A nanobody aimed at this site on ferredoxin from Nocardia faces a mixed chemical problem. Acidic and basic side chains lie close together on a helix and its adjoining loop, beside a largely nonpolar stretch at the end of the chain. A binder has to cover that surface while finding partners for the polar groups it takes out of water.

Target sequence: MTDLTIQNAINHLLGCHRRCEHQITESLGRGGEHATARHVQTLRDCSELCRVAGDMLDRNSEWDSRVCELTARVCTDTAERCDRLGETACASVCRAAAEACHAFVSAAAV

Starting nanobody: EVQLVESGGGVVQPGRSLRLSCAASGFTFSDYYMHWVRQAPGKGLEWIGNIATLGFTAYNPSLKSLVTISRDDSTNTLYLQMNSLRAEDTAIYYCARPKGPRKPVRKISALAYWGKGTLVTVSS

The two are predicted to dock like this:
């Protein structure tokens, strides 16, 4: 792989996908505000977008930048929701994925 | 064919704000990253920033606090808001488009289509 920005985004996206999947189980086990349909759905959406975006980056899809723009926004929102619930490990992973996607999408021209 | 037409330049006093526009035609505007670049008298090209197809922006770090790029896909228009203008911001301002759609470019040399530019003069 020839672009470290792209590889970094793929790695963070796959990590975020897996962390969100794990978080769903943890959140359901805790119950209450952690186990609301809205929060579980938020984690599921973030997980699915991260996997799709990582796959599309890996194959250099013509749509990879657009998917990464959306995924970065969803990861940012998911991180904020996780922080409000004290799910800080998941929030940190989502924020890192959002930042990696942003770095790919918003690359400066020199 | 592909056309980019900048407007909104002129003479402004230091400390004031100015908004430049770039009217785009001849291509599907919403499919492309769009860029602003400037050239001060006697100087080389200086990249200002870009905006991705869904609105993420990147800026030259030296200009980040002074500029904001936006786009309106319904009117095929790119904007550059400049604040707290200084004498060193005197330049010709160009909008530019990459050769291909939907992907970031990492070099000014990859910008294939340019407008004629609009002159901004910041003078006391």
């Amino acid at each position: 792989m020839t672009d470290l920005t792209i590889q970094n985004a793929i790695n963070h996206l796959l990590g975020c996908h897996r962390r969100c999947e794990h978080q769903i189980t943890e959140s359901l086990g805790r119950g209450g505000e952690h186990a609301t349909a809205r929060h579980v759905q938020t984690l599921r959406d973030c997980s699915e977008l991260c996997r799709v975006a990582g796959d599309m980056l890996d194959r250099n899809s013509e749509w990879d930048s657009r998917v990464c723009e959306l995924t970065a926004r969803v990861c940012t929102d998911t991180a904020e929701r996780c922080d409000r619930l004290g799910e800080t490990a998941c929030a940190s992973v989502c924020r890192a994925a959002a930042e990696a996607c942003h770095a790919f999408v918003s690359a400066a021209a020199v | 064919e592909v056309q980019l037409v900048e407007s909104g330049g002129g003479v402004v006093q230091p400390g004031r704000s100015l908004r430049l526009s770039c009217a785009a035609s001849g291509f599907t505007f919403s499919d492309y990253y769009m860029h602003w670049v400037r050239q001060a008298p006697g100087k080389g090209l200086e990249w200002i920033g870009n905006i991705a197809t869904l609105g993420f922006t990147a800026y030259n770090p030296s200009l980040k606090s002074l500029v904001t790029i936006s786009r309106d896909d319904s009117t095929n228009t790119l904007y550059l808001q400049m604040n707290s203008l200084r004498a060193e911001d005197t330049a010709i301002y160009y909008c530019a488009r990459p050769k291909g759609p939907r992907k970031p470019v990492r070099k000014i040399s990859a910008l294939a289509y340019w407008g004629k530019g609009t002159l901004v003069t910041v003078s006391s």

All structures here are computed, and every outcome is judged from them rather than measured. Numbering runs sequentially along each chain and follows no antibody scheme.

In the starting model, the binder's CDR1 and CDR2 loops meet the target helix carrying R66, E69 and R73, while CDR3 reaches target E62, D64 and the C-terminal tail. Each variant makes one substitution in the current lead, initially the starting nanobody, and is compared with it.

## Variant 1: P104→S

What happens when serine replaces proline at binder position 104, in CDR3?

Prediction: Affinity is predicted to be much lower. The proline only grazes target S65, F104, V105 and A107, yet the serine variant cannot be placed reliably on the target. Such light contacts explain little, but the proline ring may hold the loop in a useful shape.

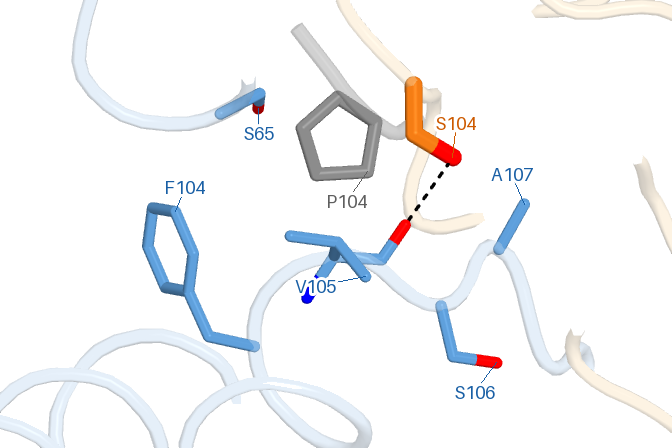
P104→S, with the old side chain in gray, the new one in orange, and target S65, F104, V105 and A107 in blue. Throughout, dashed lines are the polar contacts of just the one model drawn; the description keeps to bonds found in a majority of the models.

## Variant 2: F56→I

How does the binder fare with isoleucine in place of the aromatic F56 in CDR2?

Prediction: Predicted affinity is about the same, and the current lead stays. Isoleucine keeps the backbone hydrogen bond to target E69 and still lies against E69, H102 and V105, but gives up the ring's contacts with A72 and R73. Binder N50 and T57 lose hydrogen bonds, while binder A52 settles against target E69. The full ring appears dispensable.

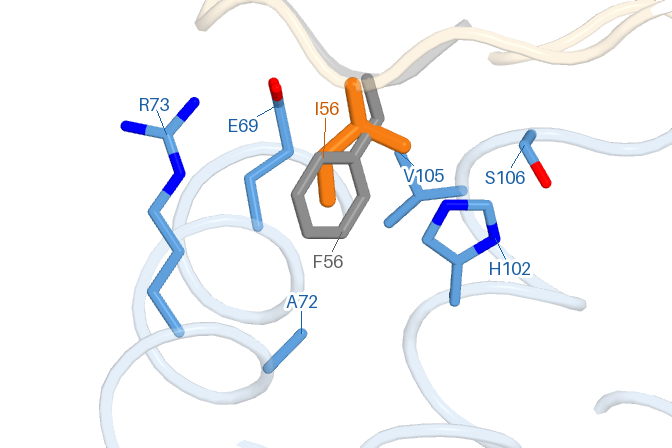
F56→I beside target E69, A72, R73, H102 and V105.

## Variant 3: R102→E

What follows from reversing the charge at binder position 102, in CDR3?

Prediction: The predicted effect is strongly negative. Arginine forms a salt bridge with target E62 and rests against W63 and R66. With glutamate, no dependable binding arrangement emerges, plausibly because one carboxylate would now face another.

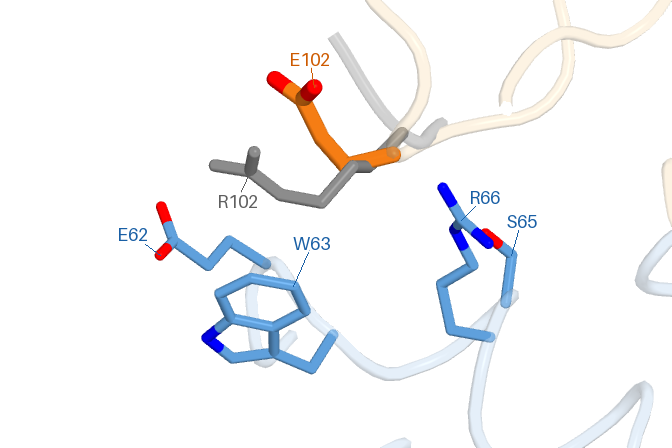
R102→E with target E62, W63 and R66.

## Variant 4: T53→W

How does tryptophan compare with threonine at binder position 53, in CDR2?

Prediction: Predicted affinity is far lower. Threonine hydrogen-bonds to target R66 and E69, and its backbone also bonds to E69. The tryptophan variant's placement is uncertain, and the indole may simply be too large to sit so near the helix.

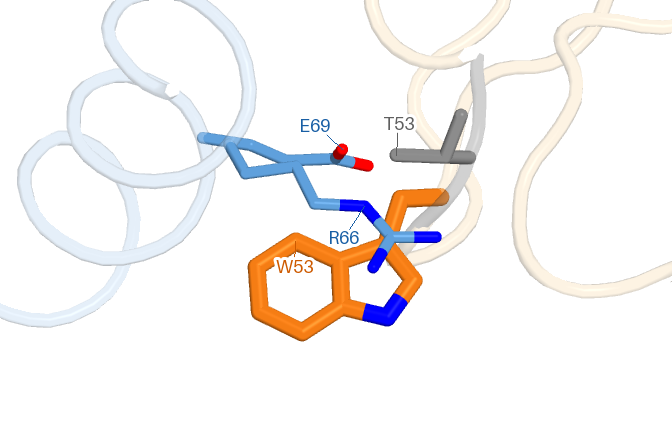
T53→W next to target R66 and E69.

## Variant 5: R106→Y

What does exchanging the binder's CDR3 residue R106 for tyrosine do?

Prediction: The substitution has a negative predicted effect. Arginine lies against target A107 and shares a main-chain hydrogen bond with V110. The variant yields no trustworthy complex, though a stiff ring might follow the target's tail less easily than a flexible chain does.

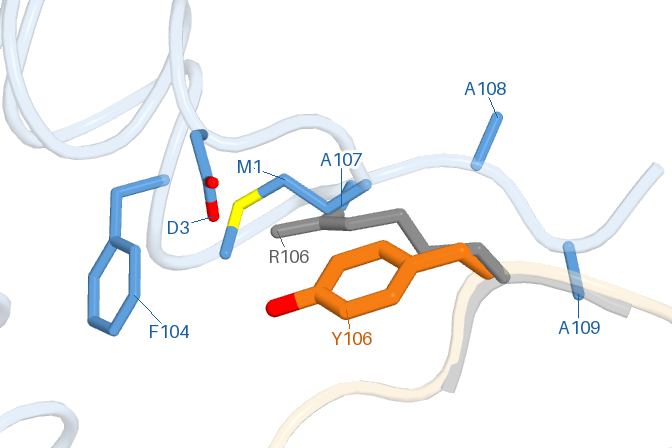
R106→Y among target M1, D3, F104, A107, A108 and A109.

## Variant 6: A52→S

What comes of adding a hydroxyl to binder A52, in CDR2, to make serine?

Prediction: Much lower affinity is predicted. Alanine only brushes target E69 and V105, and the serine variant has no well-defined position on the target. The contacts leave the cause open. One possibility is that the hydroxyl is buried without a partner.

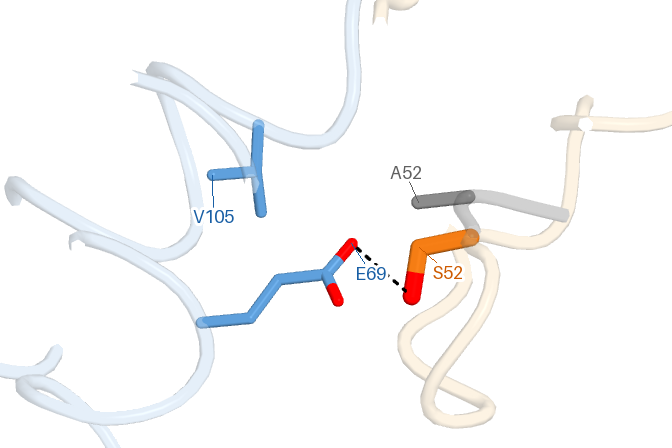
A52→S near target E69 and V105.

## Variant 7: R102→F

How does the binder respond to an uncharged phenylalanine in place of its CDR3 residue R102?

Prediction: Predicted affinity is sharply lower. Phenylalanine cannot reproduce arginine's salt bridge to target E62, and the modelled complex becomes unreliable. In this background, whatever packing a ring could offer target W63 and R66 seems insufficient to compensate.

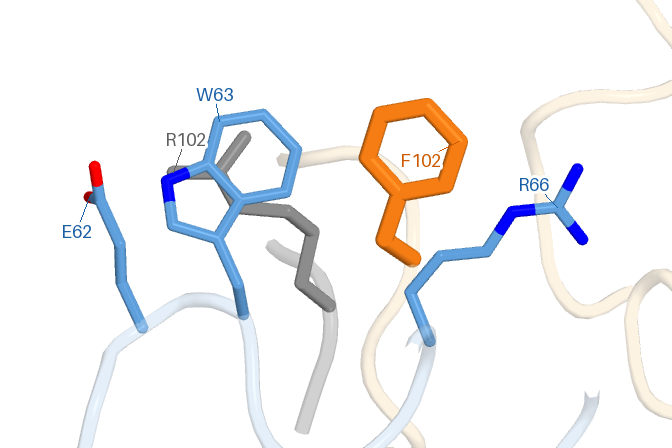
R102→F alongside target E62, W63 and R66.

## Variant 8: L54→Y

What is the effect of tyrosine in place of binder L54, in CDR2?

Prediction: A large negative effect is predicted. Leucine nestles against target R66 and E69 while its backbone hydrogen-bonds to E69 and R73. The variant cannot be positioned with confidence. A longer, rigid side chain could push that backbone away from its partners.

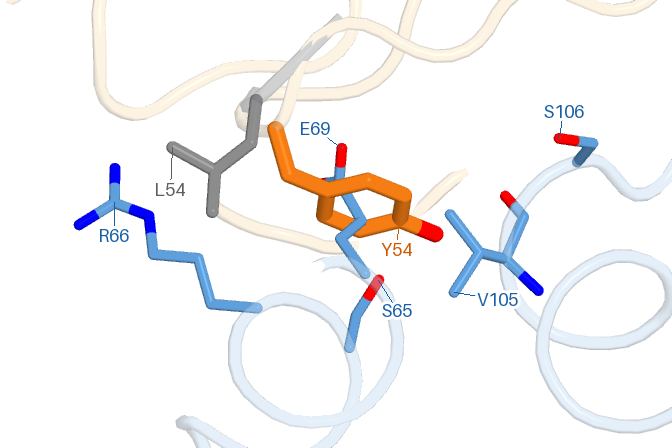
L54→Y, laid onto the earlier design's pose, with target S65, R66, E69, V105 and S106.

## Variant 9: D31→A

What happens when binder D31, in CDR1, is trimmed to alanine?

Prediction: Predicted affinity is lower. Aspartate makes a salt bridge with target R66, which a methyl group cannot do, and the variant's binding geometry is uncertain. The charge pair probably helps to seat CDR1.

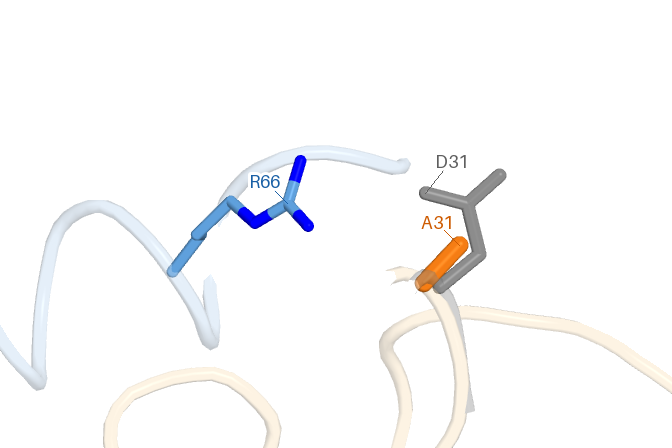
D31→A with target R66.

## Variant 10: T53→L

How does nonpolar leucine do in place of binder T53, in CDR2?

Prediction: Predicted affinity is higher, and this variant becomes the current lead. Leucine trades threonine's side-chain hydrogen bonds to target R66 and E69 for packing against R66, while keeping the backbone bond to E69. Arginine has a hydrocarbon stem, which may suit a nonpolar neighbour smaller than tryptophan.

CDR3 adjusts too. Binder P104 now presses against target F104, binder R102 leaves target W63 and sits near the like charge of target R66, and binder K103 loses its packing with target E62.

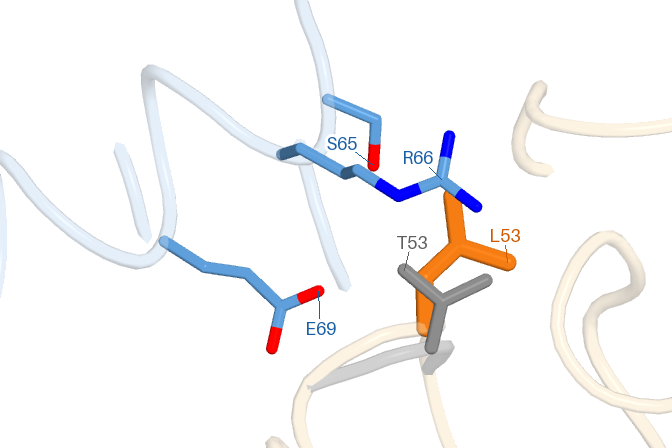
T53→L beside target S65, R66 and E69.

## Variant 11: L54→I

What results from swapping binder L54, in CDR2, for its isomer isoleucine?

Prediction: The predicted effect is large and negative. Leucine's packing against target R66 and E69, and its backbone bonds to E69 and R73, give way to an uncertain complex. Since size and hydrophobicity hardly change, branching closer to the backbone is the likely difficulty.

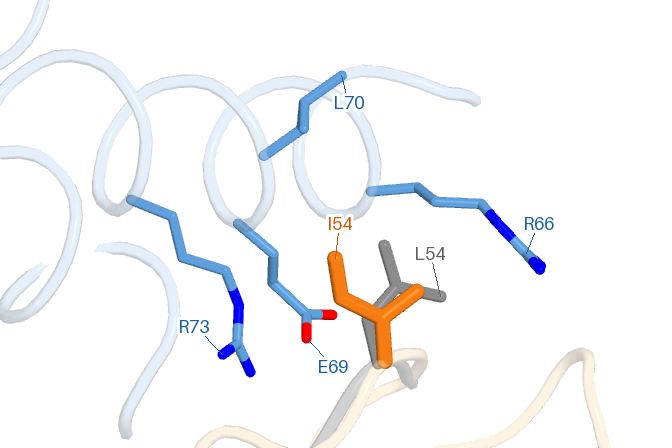
L54→I with target R66, E69, L70 and R73.

## Variant 12: F56→T

How does small, polar threonine compare with binder F56, in CDR2?

Prediction: The predicted effect is positive, so the substitution joins L53 in the current lead. Threonine loses the ring's contacts with target A72, R73 and H102, but retains packing against E69 and V105 and the backbone bond to E69. Its hydroxyl adds a hydrogen bond to E69, and binder A52 closes against that residue as well. Isoleucine, also branched but lacking a hydroxyl, is neutral in the starting background, which suggests that the new bond matters.

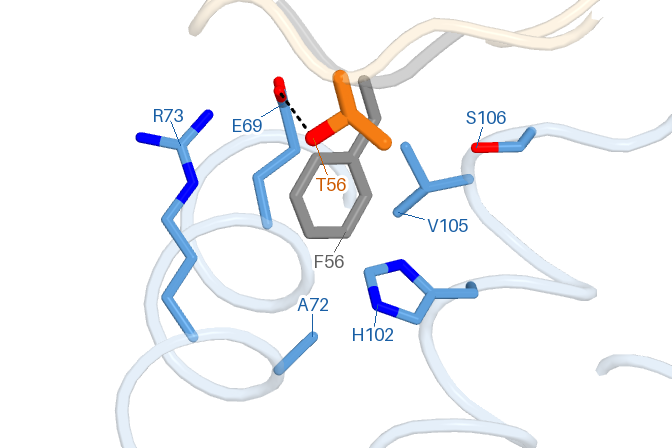
F56→T among target E69, A72, R73, H102 and V105.

## Variant 13: G55→H

What happens when binder G55, in CDR2, acquires a histidine side chain?

Prediction: Predicted affinity is much lower. Glycine's backbone hydrogen-bonds to target E69, whereas the histidine variant finds no convincing placement. The turn may need a conformation that glycine adopts easily, or may lack room for a ring.

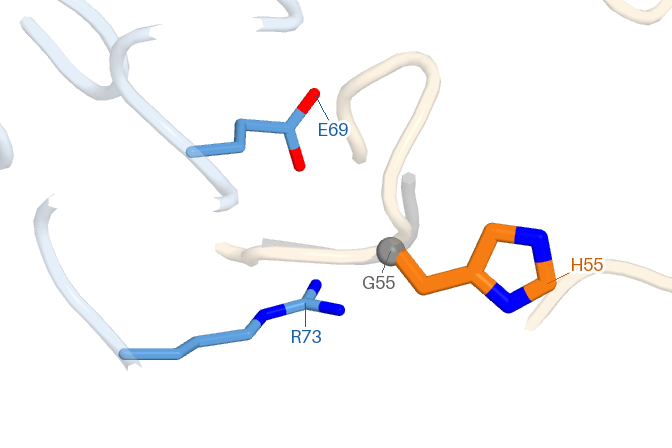
G55→H, laid onto the earlier design's pose, with target E69 and R73.

## Variant 14: R102→K

What does lysine do in place of binder R102, in CDR3?

Prediction: Higher affinity is predicted, and K102 is carried into the current lead. Lysine preserves the salt bridge to target E62, without arginine's packing there, and remains close to positively charged target R66. Binder R106 loses its main-chain bond to target V110. These contacts do not explain the gain, although a smaller charged group may fit more easily between the target's opposite charges.

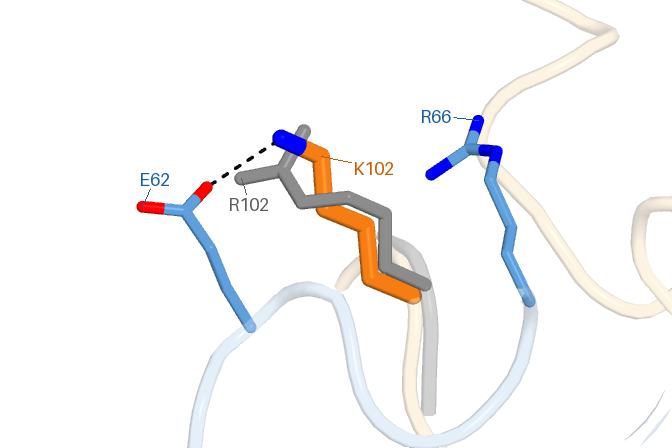
R102→K near target E62 and R66.

## Variant 15: L54→W

How does the design fare with tryptophan at binder position 54, in CDR2?

Prediction: The substitution is predicted to have a strongly negative effect. Leucine fits against target R66 and E69, but no reliable arrangement is found for tryptophan. Together with the tyrosine and isoleucine results, this points to a need for leucine's particular shape.

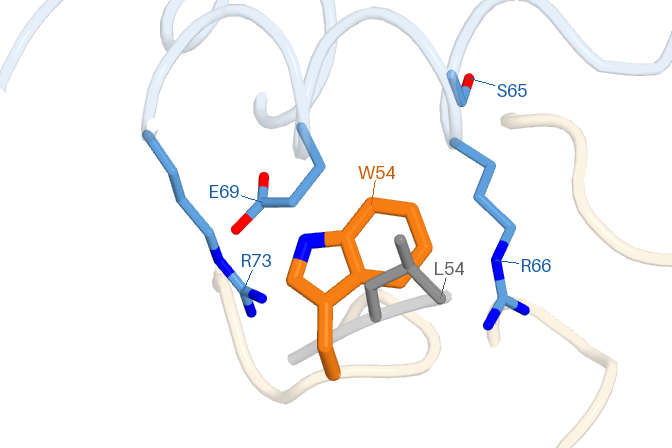
L54→W alongside target S65, R66, E69 and R73.

## Variant 16: L53→T

What follows if binder position 53, in CDR2, returns to threonine in the current lead?

Prediction: Predicted affinity is far lower, so leucine stays. Threonine regains hydrogen bonds to target R66 and E69, but loses the packing against R66 and the backbone bond to E69. Elsewhere, binder T56 gains contact with target H102, and binder R106 exchanges a bond to target A103 for one to V110. The restored polar bonds seem a poor substitute for leucine's fit.

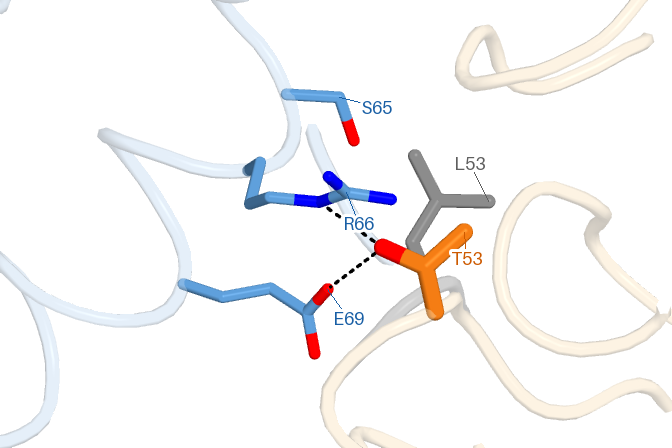
L53→T with target S65, R66 and E69.

## Variant 17: A58→G

What comes of removing the methyl group of binder A58, in CDR2, to leave glycine?

Prediction: A positive effect is predicted, and G58 enters the current lead. Alanine rests against target S106, which glycine scarcely reaches. The neighbouring binder T57 gains a backbone hydrogen bond to target H102, while binder S30 loses one to target R66. Less bulk or more flexibility may let this part of CDR2 settle against the target's last helix.

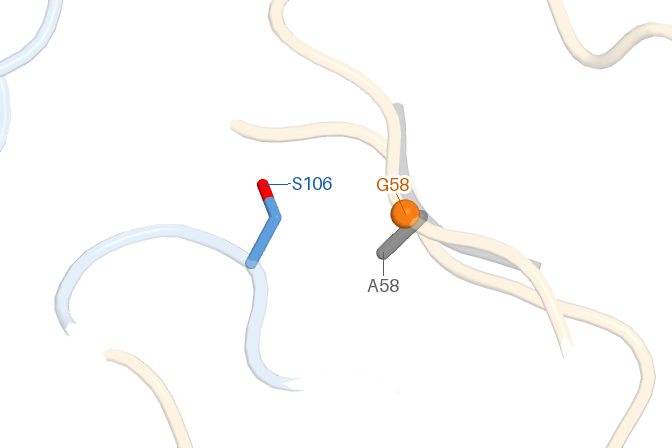
A58→G beside target S106.

## Variant 18: G58→S

How does serine compare with glycine at the same binder position?

Prediction: Predicted affinity is lower, and glycine is retained. Serine both touches and hydrogen-bonds to target S106, but binder T57 loses its backbone bond to target H102 and binder I108 loses contact with target V110. As with alanine, a side chain here appears to gain local contact at the expense of the wider fit.

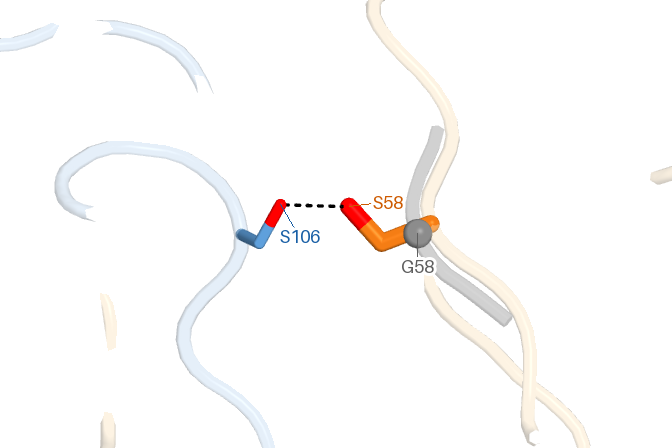
G58→S next to target S106.

## Variant 19: K102→F

What happens when phenylalanine replaces K102 in CDR3 of the current lead?

Prediction: The predicted effect is roughly neutral, and the current lead keeps lysine. The ring lies against target E62 and R66, removing both the salt bridge to E62 and the like-charge encounter with R66. Binder D31 also loses its salt bridge to target R66, and binder Y33 and R106 lose packing with target S65 and a bond to target F104, respectively. Phenylalanine here is very costly in the starting design, so the altered CDR2 may make the interface less dependent on these charge pairs.

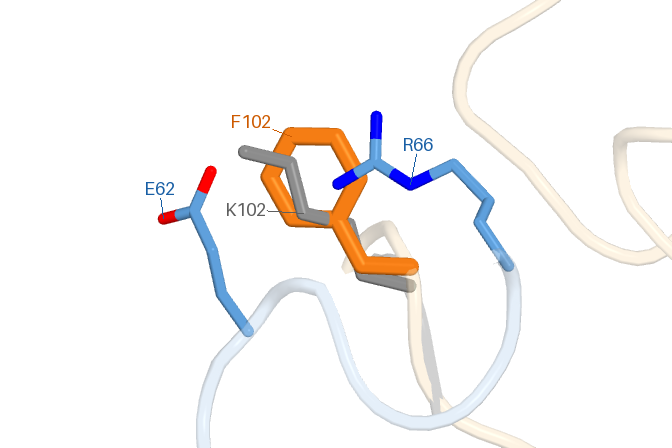
K102→F with target E62 and R66.

## The resulting design and what the target favors

The best design is variant 17, which combines T53→L, F56→T, A58→G and R102→K. Its predicted affinity is much higher than that of the starting nanobody, and its interface is modelled with confidence.

Final sequence: EVQLVESGGGVVQPGRSLRLSCAASGFTFSDYYMHWVRQAPGKGLEWIGNIALLGTTGYNPSLKSLVTISRDDSTNTLYLQMNSLRAEDTAIYYCARPKGPKKPVRKISALAYWGKGTLVTVSS

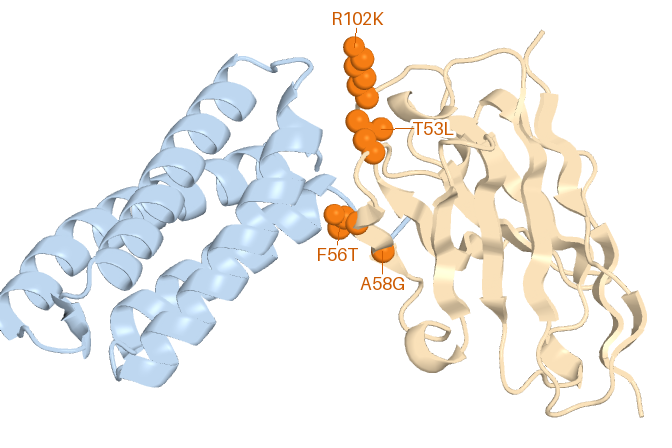
The whole final complex, with the target in pale blue, the binder in pale orange, and the side chains that differ from the start as orange spheres.

The predictions favor a CDR2 that surrounds target E69 with backbone hydrogen bonds from binder residues 53 to 56. Leucines at 53 and 54 cover target R66, and threonine at 56 hydrogen-bonds to both target E69 and R73 in the final model. Small residues complete the loop, with alanine preferred at 52 and glycine at 55 and 58.

Around this core, the models favor an acidic binder residue 31 facing target R66, proline at 104 against target F104, and lysine at 102 facing target E62, though phenylalanine does about as well there in the final background. Binder Y33, W47, K103 and I108 also make contacts, but no variant tests them.

The predictions argue against aromatic or beta-branched replacements for binder L54, tryptophan or threonine at 53, histidine at 55, glutamate at 102, tyrosine at 106, and serine at 52, 58 or 104. An added side-chain hydrogen bond appears worthwhile only when CDR2 keeps its backbone bonds to the target.